Shaping a nanobody to a hydrophobic face of an SCP2 domain

The surface covered by the binder is a largely hydrophobic patch, formed by two helical segments rich in methionine and leucine and edged by a short strand and polar loops. It belongs to an SCP2 domain-containing protein from Brevibacillus, and the binder is a nanobody of 117 residues. All structures and binding outcomes described here are computed, and none has been checked by experiment.

Target sequence: MTVQETMAALADKINANPAGLEGLRAVFHFQLKDSGLFQITFSENAVSVVEGGPDEAACILEMSDSNFIKLVRGELNPTMAFMMGKLKVKGDLGLSLKLQSILQKYQ

Starting nanobody: QVQLQESGGGLVQAGGSLRLSCAASGSTSSILIMGWYRQAPGKQRELVAVIVGESPNYADSVKGRFTISRDNAKNTVYLQMDSLRPEDTAVYYCNAVPSDRSQDRYWGQGTQVTVSS

Numbering is sequential along each chain and follows no antibody scheme. In the starting model, target M83 is surrounded by binder I33, Y37, L47, V50, V97 and R105, while binder L32 and V52 cover target L97. Each step edits the binder and is compared with the parent, the best design up to that point.

The first step is S102->P, in CDR3. The serine lies against target F82 and hydrogen-bonds to the backbone of target V89. The variant is predicted to bind more tightly and becomes the parent. Proline gives up the hydrogen bond but touches target F82, V89 and L93, so a compact nonpolar ring seems to suit this site better, and it may also steady the loop.

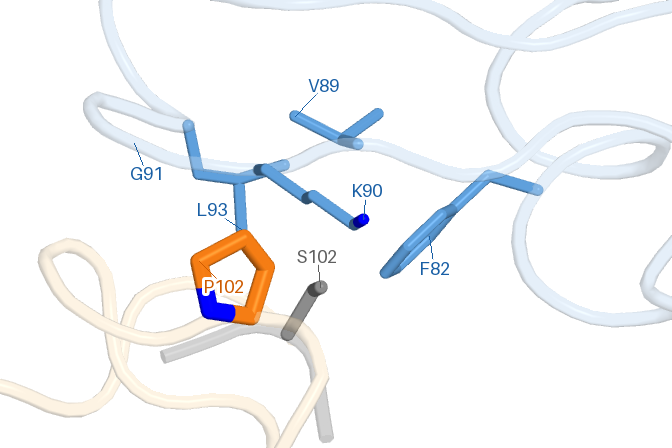
S102->P beside target F82, V89, K90, G91 and L93, with the old side chain gray, the new one orange and target residues blue. Dashes in these pictures mark polar contacts in a single prediction; the description keeps to bonds found in a majority of the models.

V50->L/N57->A alters CDR2, where the valine touches target T79 and M83, and the asparagine rests on target M80 and hydrogen-bonds to target N77. Predicted binding is essentially unchanged, so the parent stays. Leucine reaches M80 as well, but the bond to N77 disappears and binder V52 leaves target L97. Gains and losses may cancel.

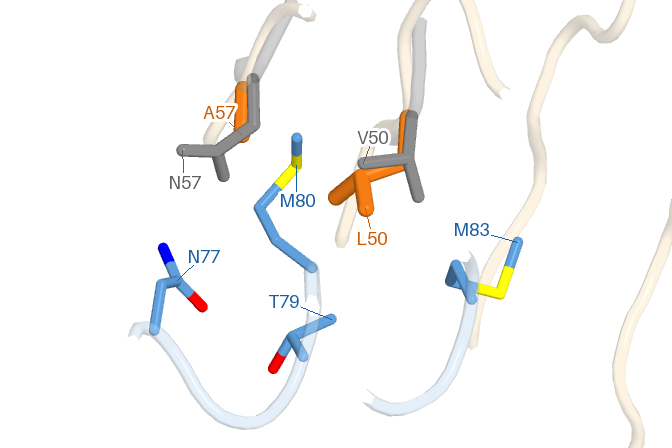
V50->L/N57->A with target N77, T79, M80 and M83.

Next comes S99->T/R105->G, in CDR3. The serine forms a backbone-to-backbone hydrogen bond with target L93, and the arginine lies along target F82 and M83, bonding to the F82 backbone. This pair ranks worse and is dropped. Threonine preserves the bond to L93, whereas glycine makes no lasting contact. Uncovering F82 and M83 is the likelier cost, although the edits are not tested separately.

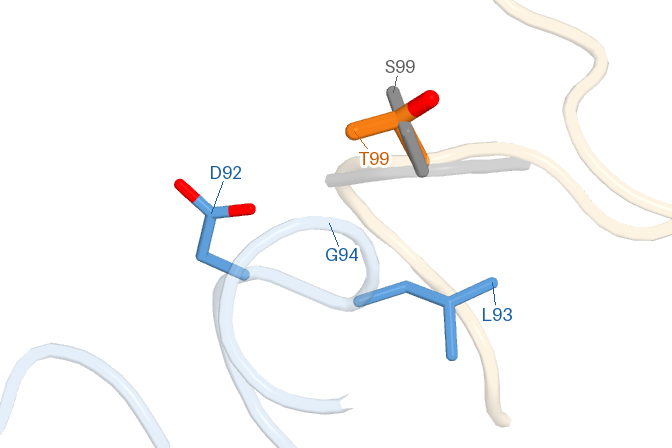
S99->T with target D92, L93 and G94.

In S99->Y/P102->V, the residues replaced are the serine bonded to target L93 and the proline against target F82, V89 and L93. The variant falls far behind in the prediction. Both new residues keep the old contacts, which therefore do not explain the loss. Valine may lack a backbone constraint that proline supplies, or tyrosine may be awkward to accommodate.

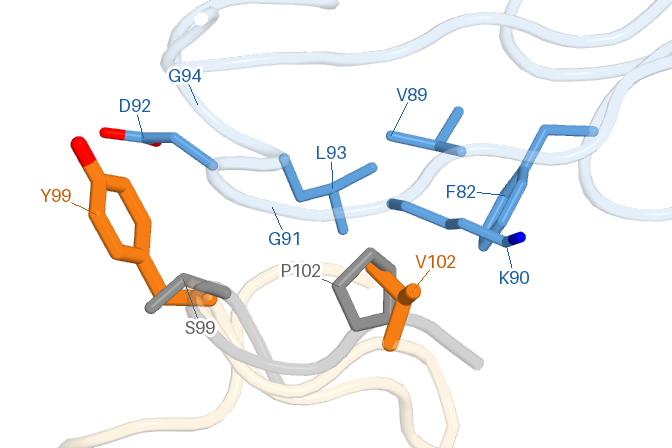
S99->Y/P102->V near target F82, V89, D92 and L93.

I33->F/S99->D changes a CDR1 isoleucine touching target F82, M83 and L93, together with the same serine. The design is predicted to bind more weakly. Phenylalanine extends to target T79 and L97, and binder V52 and N57 also meet T79, but aspartate loses the backbone bond to L93 and binder R105 no longer lies against F82. The larger ring may shift the binder, and the new negative charge may be repelled by target D92.

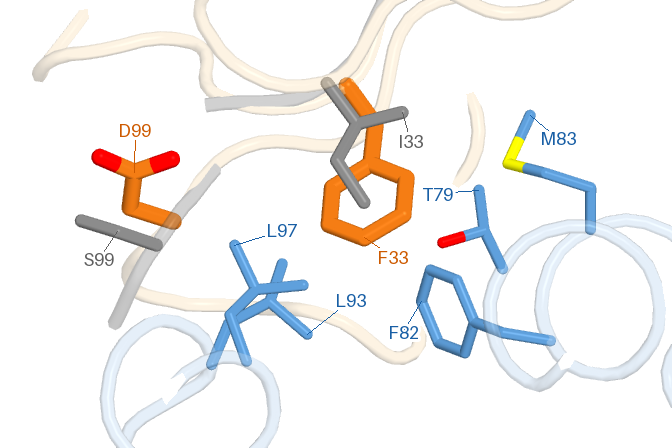
I33->F/S99->D among target T79, F82, M83, L93 and L97.

P102->F acts alone on the proline that meets target F82, V89 and L93. Predicted binding is greatly reduced. Phenylalanine finds no stable contact, binder I33 and S99 lose their hold on L93, and binder R105 loses its side-chain contact with F82. Hydrophobicity is evidently not enough here: the site appears to need the small size or backbone shape of proline.

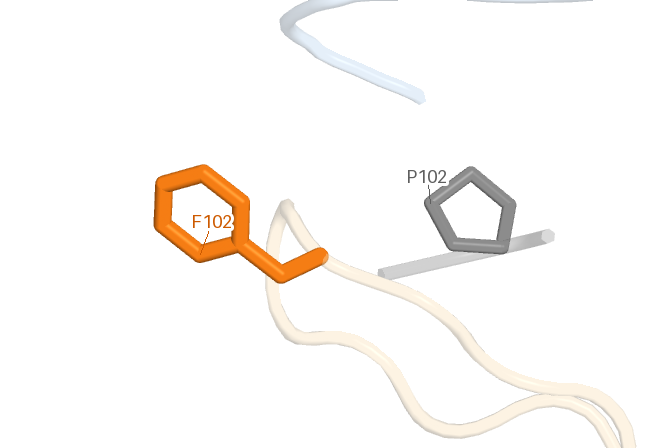
P102->F, with the parent superposed on the variant's pose.

L32->P/P98->I replaces a CDR1 leucine covering target L93 and L97 and a CDR3 proline that only grazes L93. The result ranks far worse. The new proline is out of steady contact, and isoleucine remains marginal. Binder S99 loses its bond to L93 and binder P102 leaves target F82 and V89, while binder D100 moves against target V89 and K90 and binder N57 meets target T79. This suggests a displaced CDR3 on top of the lost leucine contacts.

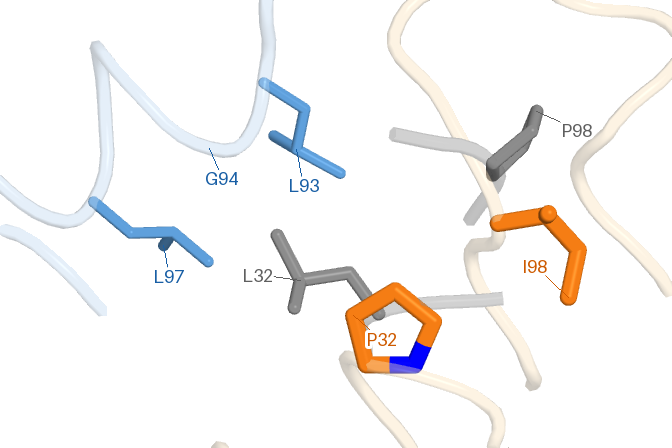
L32->P/P98->I with target L93, G94 and L97.

S99->R/R105->F returns to the serine bonded to target L93 and the arginine that covers target F82 and M83 and bonds to the F82 backbone. The variant comes out ahead in the prediction, and both edits are carried forward. Binder R99 keeps the backbone bond and adds a salt bridge to target D92. Binder F105 gives up the hydrogen bond but still covers F82 and M83, natural partners for an aromatic ring. Either edit, or both, could account for the gain.

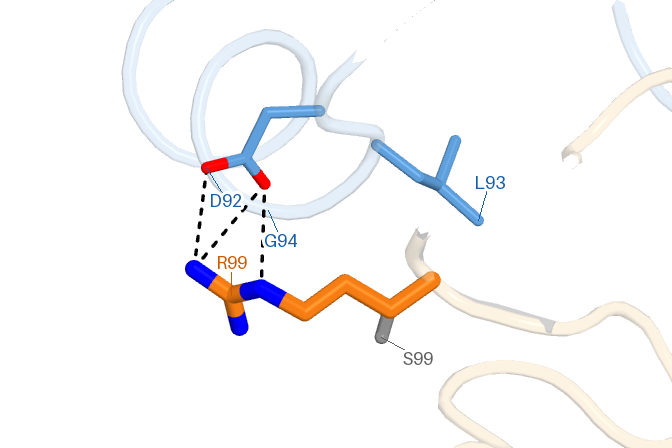
S99->R with target D92, L93 and G94.

V50->P/N57->I revisits the valine on target T79 and M83 and the asparagine on target N77 and M80. The prediction puts it about level with the parent, which is retained. Proline touches M80 and M83, isoleucine touches T79 and M80, and binder P102 gains target G91. Again the bond to N77 goes without a net penalty, suggesting that this edge accepts several nonpolar arrangements.

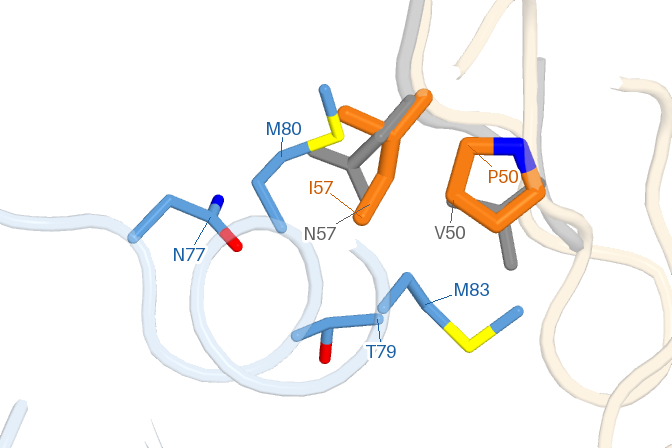
V50->P/N57->I with target N77, T79, M80 and M83.

N95->G/Q103->R involves residues with little direct contact: the asparagine brushes target M83, and the glutamine brushes target V89 and K90. The design ranks far worse, and its position on the target cannot be modelled reliably. With no contacts to interpret, explanations are tentative. Glycine could loosen the base of CDR3, and arginine could be repelled by K90.

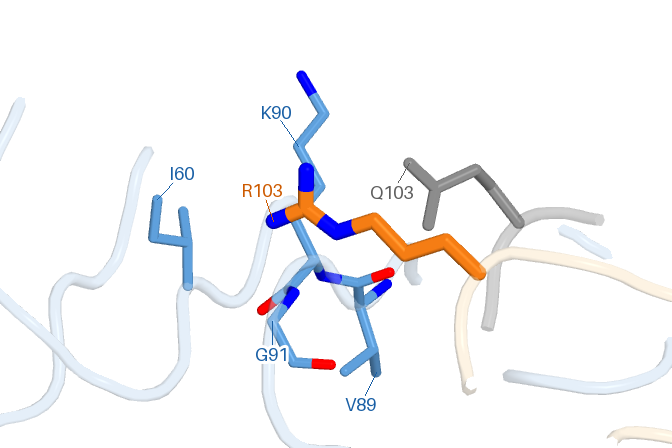
Q103->R near target V89, K90 and G91, with the variant superposed on the parent's pose.

P98->L/P102->N replaces both CDR3 prolines, the first at the fringe of target L93 and the second against target F82, V89, K90 and L93. The variant is predicted to bind much more weakly. Leucine stays peripheral and asparagine has no persistent partner. Binder R99 loses both its salt bridge and its backbone bond, and binder I33 leaves L93. Binder Q103 instead meets L93 and bonds to the backbone of target G91, so the loop seems to have rearranged, at a net cost.

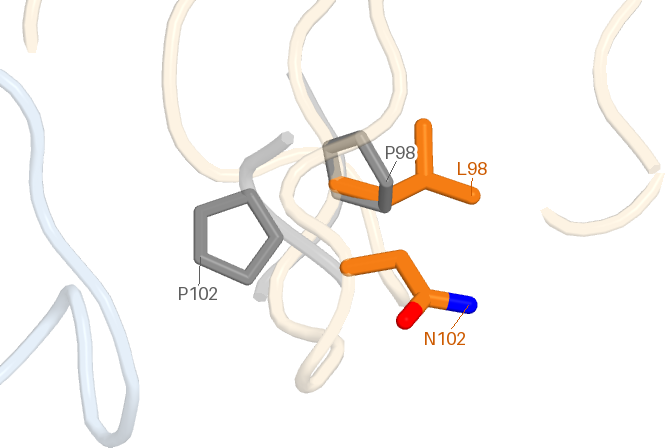
P98->L/P102->N, with the parent superposed on the variant's pose.

N95->W/V97->L enlarges the asparagine at the margin of target M83 and the valine against target F82 and M83. Predicted binding is sharply reduced, and no trustworthy arrangement of the complex emerges. Extra bulk may crowd the space around M83, though the earlier result with glycine raises the possibility that losing the asparagine is itself harmful.

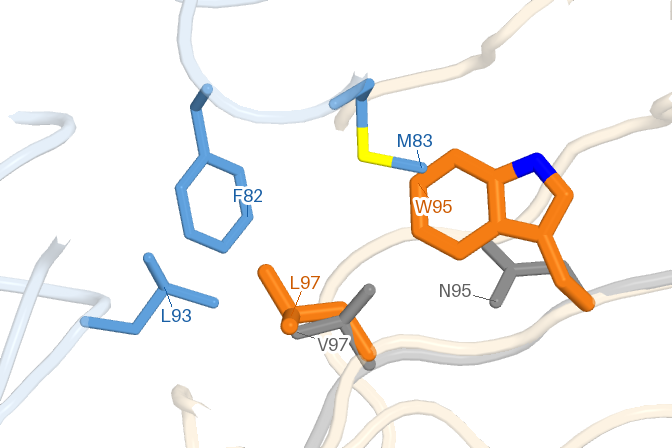
N95->W/V97->L near target F82, M83 and L93, with the variant superposed on the parent's pose.

D100->N removes the charge from a CDR3 residue that only skims target G91. Predicted binding stays about the same, and the edit is not kept. Asparagine is just as peripheral, so the charge here appears to matter little.

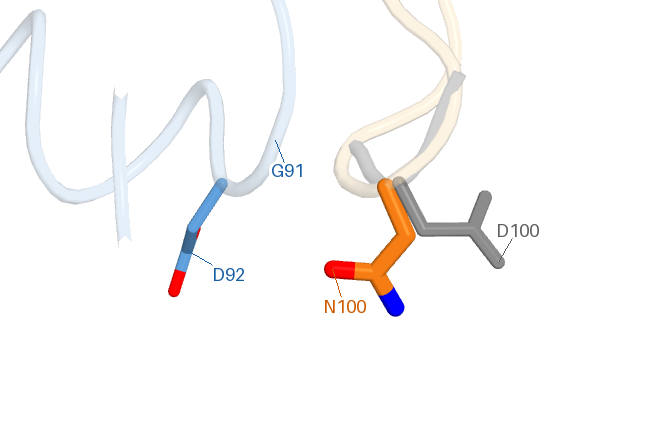
D100->N beside target G91 and D92.

V97->I/F105->Y adds a methyl group to one residue and a hydroxyl to another, both lying against target F82 and M83. The variant is predicted to bind far worse. Isoleucine retains both partners, but tyrosine leaves M83 and hardly reaches F82. Since arginine also fits at 105, polarity alone is an unlikely explanation. More probably, one or both additions keep the ring from settling in a snug space.

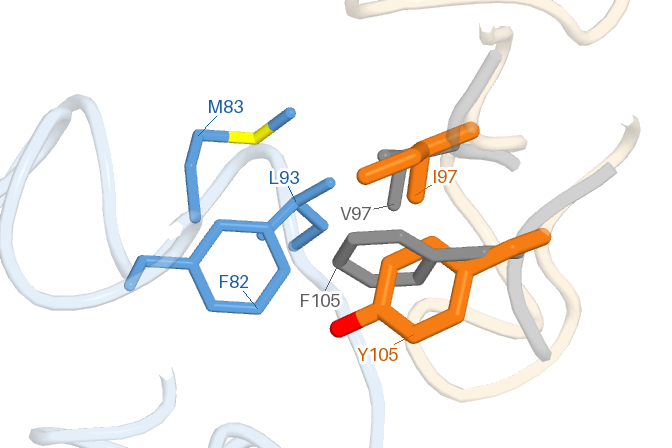
V97->I/F105->Y with target F82, M83 and L93.

V52->T/N95->Q changes the CDR2 valine touching target L97 and the asparagine near target M83. This design also comes out far behind in the prediction, with its placement left uncertain. Threonine would bring a hydroxyl to a nonpolar contact. However, every replacement of binder N95 has accompanied an unreliable pose, which hints at a structural role, though each came with another edit.

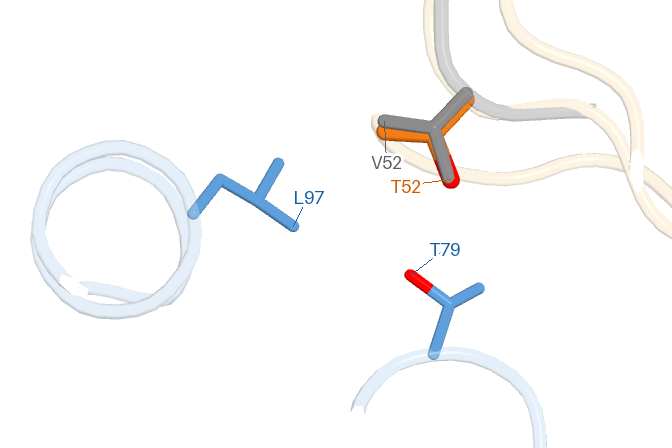
V52->T near target T79 and L97, with the variant superposed on the parent's pose.

L32->G/A59->D alters the leucine over target L93 and L97 and a CDR2 alanine just within reach of target M80. The pair ranks worse. Glycine keeps only a faint contact with L93, aspartate stays marginal, and binder R99 loses its salt bridge to target D92. As with proline at 32, the loss of the leucine's hydrophobic cover is a plausible cause.

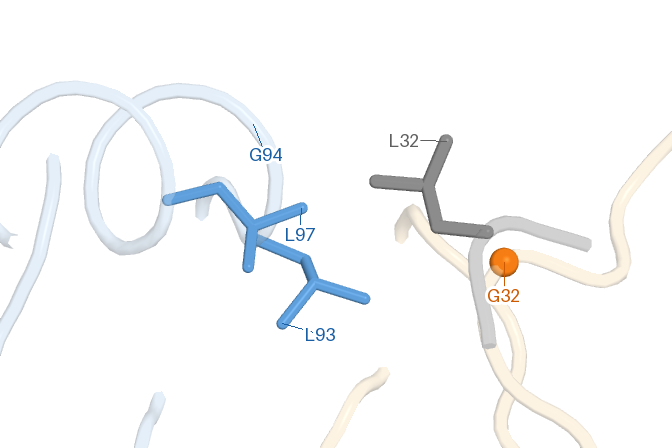
L32->G with target L93, G94 and L97.

P98->G/Q103->E changes the proline bordering target L93 and the glutamine bordering target V89 and K90, both in light contact. Predicted binding is improved, and both edits are kept. The new residues are equally peripheral, so their own contacts do not explain the gain. Glutamate may benefit from the positive charge of K90, although no salt bridge is modelled. Glycine may let the loop settle in a way that isoleucine and leucine do not.

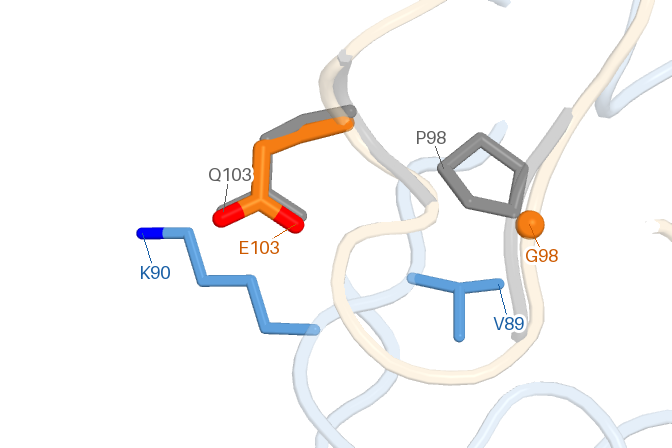
P98->G/Q103->E with target V89 and K90.

The best design overall carries P98->G/S99->R/S102->P/Q103->E/R105->F, all in CDR3. It is predicted to bind far better than the starting nanobody, and its interface is modelled with confidence.

Final nanobody: QVQLQESGGGLVQAGGSLRLSCAASGSTSSILIMGWYRQAPGKQRELVAVIVGESPNYADSVKGRFTISRDNAKNTVYLQMDSLRPEDTAVYYCNAVGRDRPEDFYWGQGTQVTVSS

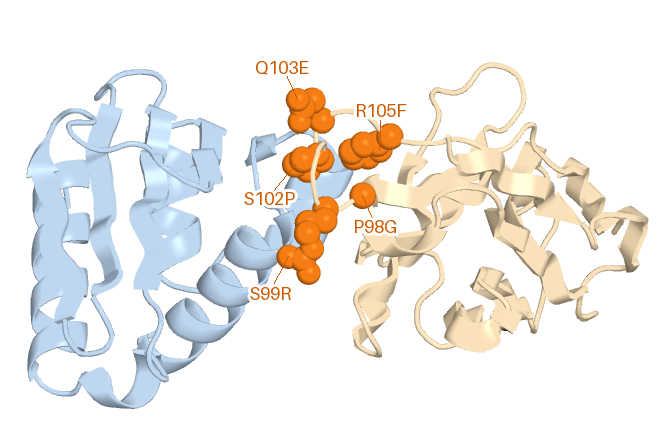
The whole final complex, with the target pale blue, the binder pale orange and side chains that differ from the start as orange spheres.

On this target, the predictions favor close nonpolar cover of F82, M83, L93 and L97. The binder supplies it through leucine at 32, isoleucine at 33, valines at 52 and 97, and phenylalanine at 105. Its framework residues Y37 and L47, never edited here, complete the cover of M83, with Y37 also bonding to that residue's backbone. The clearest preference is for proline at binder position 102, between target F82, V89 and L93. At the polar rim, the favored design has arginine at 99, pairing with target D92 while its backbone bonds to target L93, along with glycine at 98 and glutamate at 103. These three, like F105, are supported only as members of paired edits.

Binder positions 50, 57 and 100 tolerate the changes tried, with no predicted gain. The predictions argue against replacing binder P102 or N95, stripping the side chains from 32 or 105, and adding bulk at 33, 97 or 98. More tentatively, they disfavor placing an acid near target D92 or a base near target K90.